The surface of HicB covered here is largely acidic. It runs from strands bearing a small hydrophobic patch to a helical face lined with glutamates and aspartates. The binder is an antibody Fv, with its heavy chain mainly over the strands and its light chain over the helical face.

Target sequence: MKLLNYKGYVGTIEADLENNILFGKLAYIRDLVTYEAESLSELEKEFRQSVDLYLQDCLELGKEPNKPFKGVFNVRIGEELHREATIIAGDRSLNAFVTEAIKEKIFREKPSLR

Starting design: VH: QVQLQESGPGLVKPSETLSLTCTVSGFKGLNQIIHWVRQAPGKGLEWLGVIDDDGNTDYNTPFTSRLTISVDTSKNQFSLKLSSVTAADTAVYYCARANNDALKHWGQGTLVTVSS VL: EIVLTQSPDFQSVTPKEKVTITCRASQSVRHQLHWYQQKPDQSPKLLIKHIPYLHSGIPSRFSGSGSGTDFTLTINSLEAEDAATYYCQQTLTDQPTFGQGTKLEIK

All structures and changes in binding are computed predictions, not laboratory measurements. Numbering is sequential along each chain. Binder residues are marked heavy or light, and the rest belong to the target. Each candidate is built on the baseline, the best design so far.

## Candidate 1: heavy 33 and 99

Heavy I33V changes a residue with no steady target contact, and heavy N99Q lengthens one resting against target E36. Predicted affinity seems about the same, so the baseline stays. The glutamine keeps that contact and hydrogen-bonds to T34, while heavy L30 loses its packing there, so gains and losses may cancel.

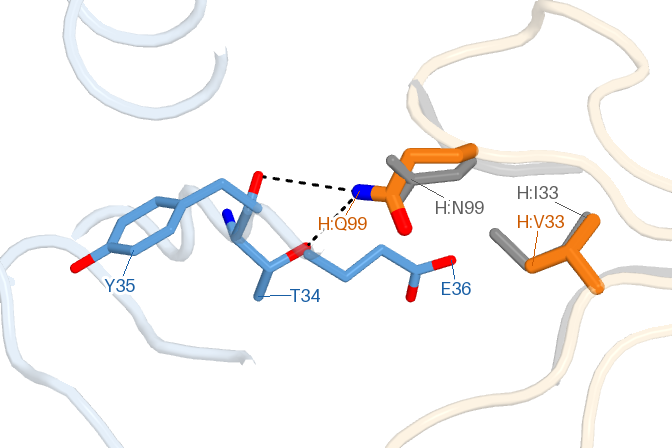
Heavy N99Q and I33V with target T34, Y35 and E36, showing old side chains in gray, new ones in orange and target residues in blue. Dashes in these pictures mark polar contacts in a single prediction; a bond that most other predictions lack is treated as absent in the text.

## Candidate 2: heavy 30 and 99

Heavy L30Q replaces a leucine lying against target F23 and T34, and heavy N99S shortens the residue on E36. The predicted grip loosens. No reliable pose emerges, but a polar amide may suit the F23 ring less well than leucine does.

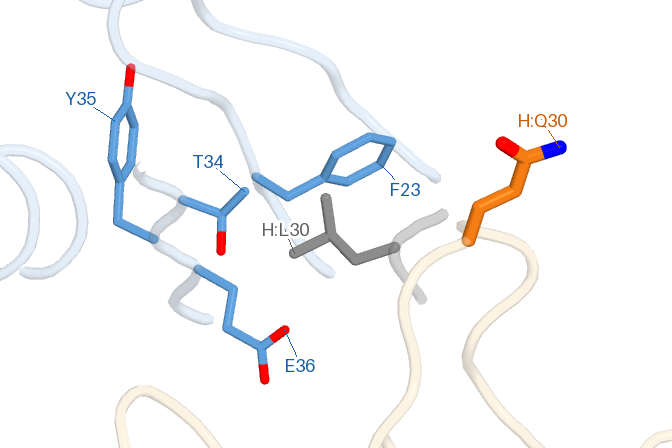
Heavy L30Q with target F23, T34, Y35 and E36.

## Candidate 3: heavy 26 and 97, light 31

Heavy G26S alters a residue whose backbone hydrogen-bonds to target N19, heavy R97T replaces E36's salt-bridge partner, and light H31N replaces a hydrogen-bond partner of Q56 and D57. The predicted consequence is weaker binding. The pose is uncertain, though losing a positive charge beside E36 is a plausible cause.

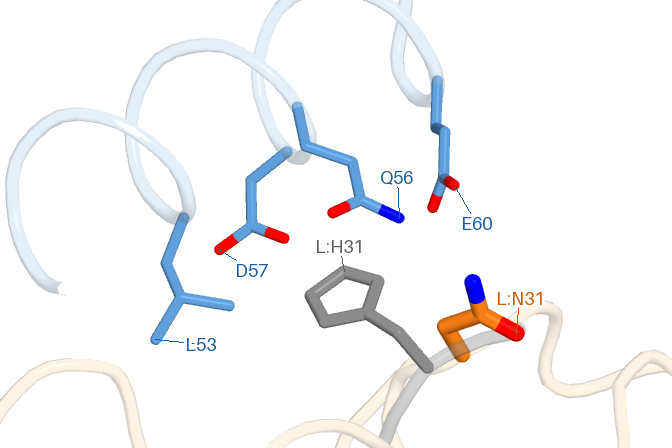
Light H31N with target L53, Q56, D57 and E60.

## Candidate 4: heavy 30 and 99

Heavy L30N puts a short amide in place of the leucine on target F23 and T34, alongside heavy N99S at the E36 contact. This pair is predicted to underperform the baseline. It cannot be placed reliably, and since candidate 2 shares the serine, either position could be responsible.

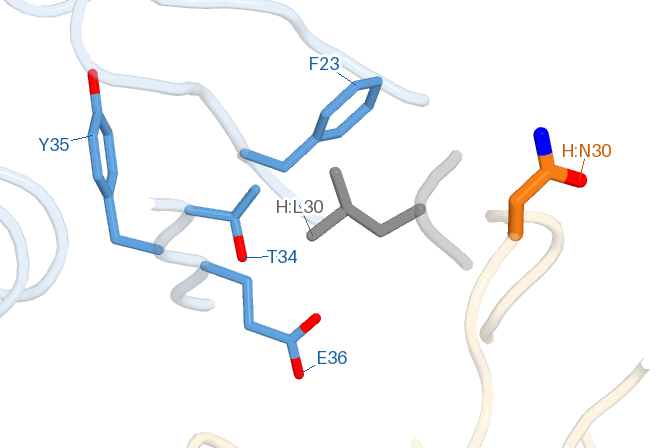
Heavy L30N with target F23, T34, Y35 and E36.

## Candidate 5: heavy 26, light 30 and 53

Heavy G26E changes the glycine bonded to target N19, light R30M removes an arginine salt-bridged to E60, and light Y53W enlarges the ring on Q49. Modelled affinity appears roughly unchanged, and the baseline stays. Without a trustworthy pose, it is unclear why losing the charge is tolerated.

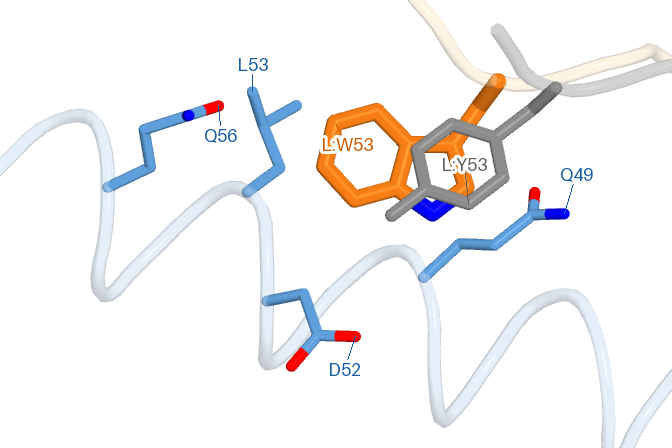
Light Y53W with target Q49, D52, L53 and Q56.

## Candidate 6: heavy 29 and 97

Heavy G29H adds a ring where glycine grazes target F23, and heavy R97P replaces the arginine paired with E36. The modelled hold slackens. New contacts are unresolved, but proline cannot form the salt bridge and may also distort the base of the third heavy loop.

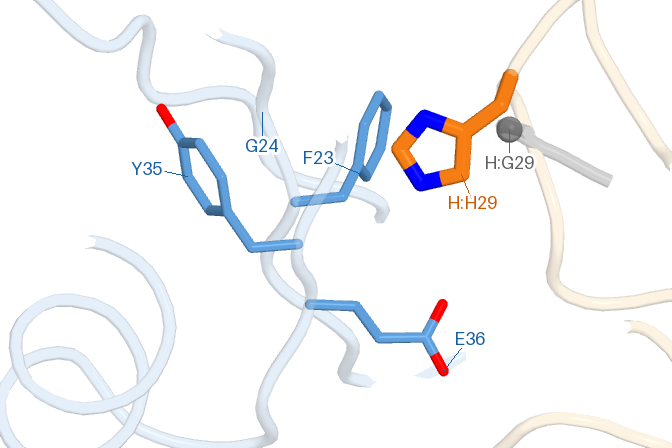
Heavy G29H with target F23, G24, Y35 and E36.

## Candidate 7: heavy 29 and 99

Heavy G29D places an acid where glycine brushes target F23, and heavy N99S trims the residue against E36. Weakened binding is the computed result, with no dependable pose. Every candidate carrying this serine has fallen behind, suggesting it is too small, although it is never tested alone.

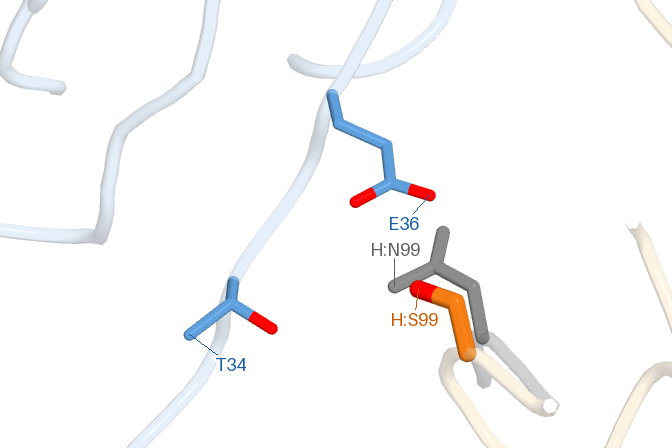
Heavy N99S with target T34 and E36.

## Candidate 8: heavy 99 and 100

Heavy N99F makes the residue on target E36 aromatic, and heavy N100K replaces an asparagine bonded to the T34 backbone. The pair outperforms the baseline in prediction, and both substitutions carry forward. Phenylalanine lies against Y35 and E36, while lysine keeps the backbone bond and adds a hydrogen bond to S50. Broader packing and positive charge near an acidic surface may both help.

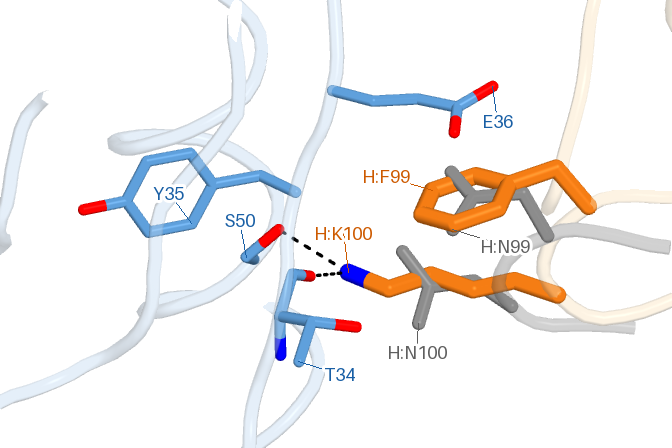
Heavy N99F and N100K with target T34, Y35, E36 and S50.

## Candidate 9: heavy 28 and 97

Heavy K28N changes a lysine whose backbone now bonds to target N19, and heavy R97H replaces the arginine bridging to E36. Predicted affinity looks far lower. The pose is unsettled, but histidine, shorter and mostly neutral, is probably a poor stand-in for arginine.

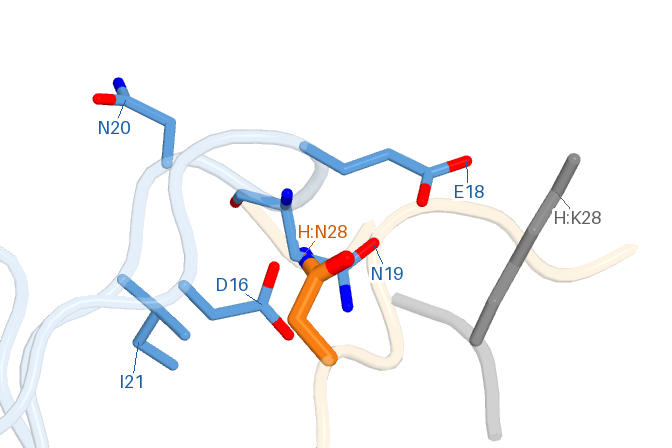
Heavy K28N, laid onto the earlier design's pose, with target D16, E18, N19, N20 and I21.

## Candidate 10: heavy 99, light 53

Heavy F99Q removes the ring on target Y35 and E36, and light Y53H shrinks the one on Q49 and L53. The grip is expected to loosen. Glutamine retains only E36, and histidine merely skims Q49 and D52, so lost packing at either site could explain the decline.

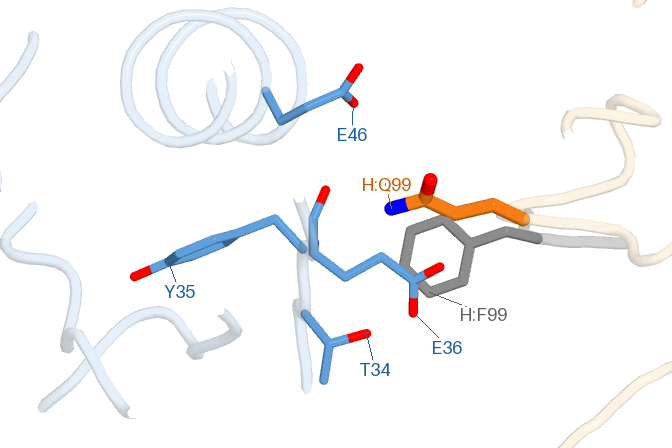
Heavy F99Q with target T34, Y35, E36 and E46.

## Candidate 11: heavy 28, 30 and 100

Heavy K28S alters the backbone partner of target N19, heavy L30G removes a side chain currently without steady contact, and heavy K100N reverts the lysine bonded to T34 and S50. The predicted consequence is much weaker binding. No pose is reliable, but removing two positive charges may reduce attraction, and glycine may leave the first heavy loop too flexible.

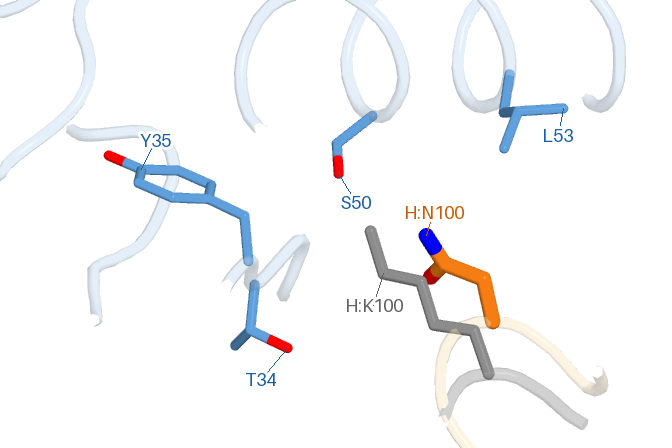
Heavy K100N with target T34, Y35, S50 and L53.

## Candidate 12: heavy 29, light 32 and 52

Light Q32Y replaces a glutamine that now only grazes target D57, while heavy G29P and light P52K change residues lacking steady contacts. The set is predicted to beat the baseline, and all three carry forward. Tyrosine hydrogen-bonds to D57, light R30 gains a salt bridge to D57, and heavy F99 reaches E46. Tyrosine's reach, altered loop stiffness and added charge could each contribute.

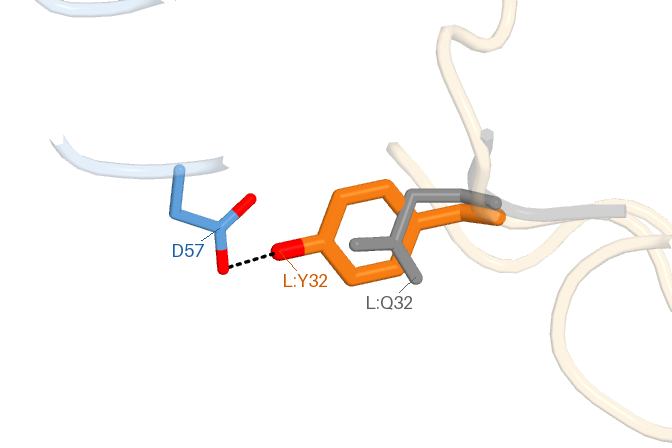
Light Q32Y with target D57.

## Candidate 13: light 30 and 31

Light R30I replaces the arginine bridging target D57 and E60, and light H31S replaces a histidine that rests on Q56 and bonds to D57. Computed affinity appears far lower. Isoleucine still touches E60, but serine scarcely reaches the target. Losing both residues' polar bonds to this acidic patch is the likely cost.

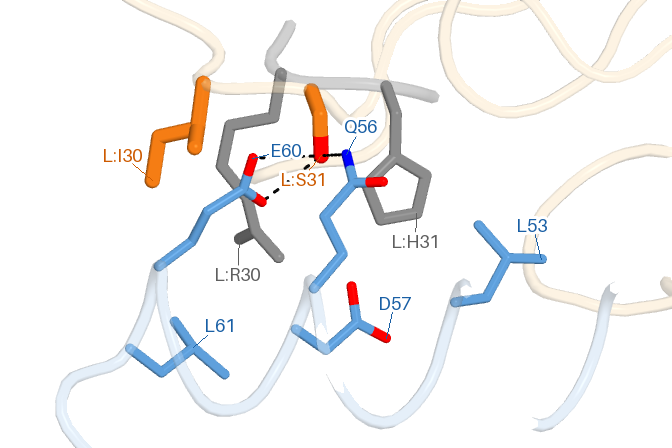
Light H31S and R30I with target L53, Q56, D57, E60 and L61.

## Candidate 14: heavy 28 and 30

Heavy K28S shortens a lysine now brushing target D16, N19, I21 and F23, and heavy L30F enlarges the leucine on F23. The predicted hold weakens. Phenylalanine lies against F23 and T34, and serine grazes E36. These contacts do not explain the decline.

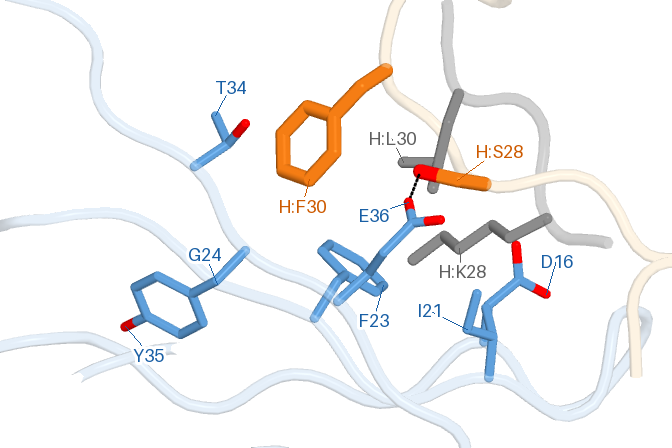
Heavy L30F and K28S with target D16, I21, F23, G24, T34, Y35 and E36.

## Candidate 15: heavy 30 and 97, light 56

Heavy L30I reshapes the residue on target F23, heavy R97E reverses the charge paired with E36, and light S56T adds a methyl group at the E42 contact. Greatly weakened binding is the modelled result. Isoleucine and threonine preserve their contacts, but the salt bridge disappears and heavy F99 leaves E46. Repulsion between the new glutamate and E36 probably adds to the loss.

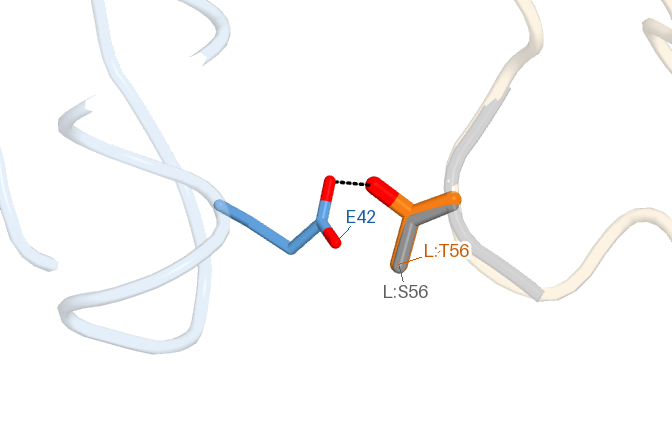
Light S56T with target E42.

## Candidate 16: heavy 28 and 32

Heavy K28S again shortens the lysine skimming target D16, N19, I21 and F23, now with heavy Q32L at a position without steady contact. The pair is predicted to outperform the baseline, and both are kept. The serine's backbone bonds to N19, while leucine makes no steady contact. Since the same serine accompanies losses in candidates 11 and 14, its partners seem to matter, and leucine may help by shaping the loop.

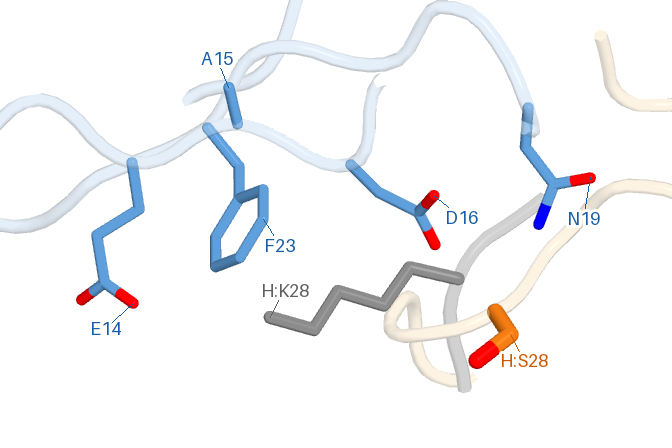
Heavy K28S with target E14, A15, D16, N19 and F23.

## Candidate 17: heavy 28 and 97, light 54

Heavy S28G changes the serine bonded to target N19, heavy R97S removes the arginine paired with E36, and light L54T alters a residue without steady contact. Predicted affinity seems much lower. Glycine loses the N19 bond, the new serine has no steady partner, and threonine just brushes K45. The missing salt bridge is again the leading suspect.

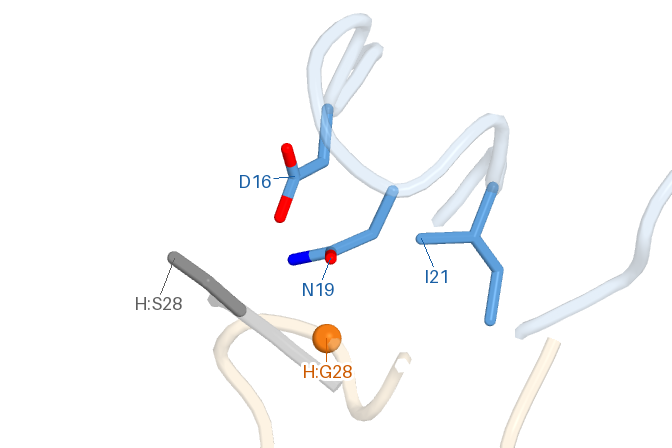
Heavy S28G with target D16, N19 and I21.

## Candidate 18: heavy 27, light 30 and 56

Heavy F27Q replaces a ring grazing target N19 and I21, light R30Y replaces the arginine bridging D57 and E60, and light S56H enlarges the residue on E42. The modelled grip loosens sharply. The glutamine's backbone bonds to N19, histidine stays on E42, and tyrosine touches E60 without either salt bridge. Lost charge pairing is a likely cause. Candidate 5 tolerates methionine here, but its baseline lacks the bridge to D57.

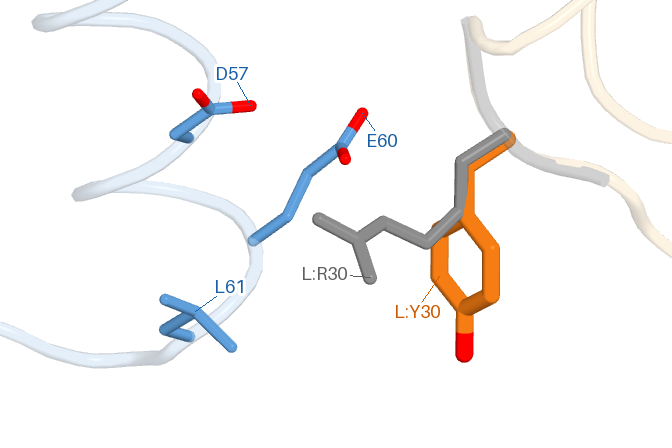
Light R30Y with target D57, E60 and L61.

## The resulting design

Candidate 16 is the best overall, carrying heavy K28S, G29P, Q32L, N99F and N100K with light Q32Y and P52K. It is predicted to bind far better than the starting design, with moderate confidence in the modelled interface.

Final design: VH: QVQLQESGPGLVKPSETLSLTCTVSGFSPLNLIIHWVRQAPGKGLEWLGVIDDDGNTDYNTPFTSRLTISVDTSKNQFSLKLSSVTAADTAVYYCARAFKDALKHWGQGTLVTVSS VL: EIVLTQSPDFQSVTPKEKVTITCRASQSVRHYLHWYQQKPDQSPKLLIKHIKYLHSGIPSRFSGSGSGTDFTLTINSLEAEDAATYYCQQTLTDQPTFGQGTKLEIK

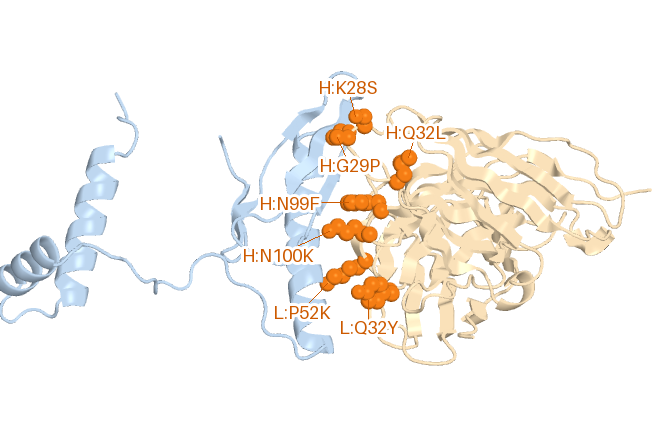
The whole final complex, with the target pale blue, the binder pale orange and side chains that differ from the start as orange spheres.

## What HicB wants from a binder

The predictions favor long, positive side chains facing the target's acids: heavy R97 at E36, and light R30 at D57 and E60. Heavy K104 and light K49 also form salt bridges but are never varied. Near the centre, the favored pair is an aromatic ring at heavy 99, against Y35, E36 and E46, and lysine at heavy 100, bonding to T34 and S50. On the helical face, light H31 and Y32 supply hydrogen bonds to D57, and light Y53 covers Q49 and L53. Over the hydrophobic patch at I21 and F23, leucine remains the favored residue at heavy 30.

The predictions argue against replacing heavy R97, putting a small polar residue at heavy 99, or stripping charge and hydrogen-bond donors from light 30 and 31. Because every candidate combines substitutions, these preferences are inferences, firmest where a pattern recurs.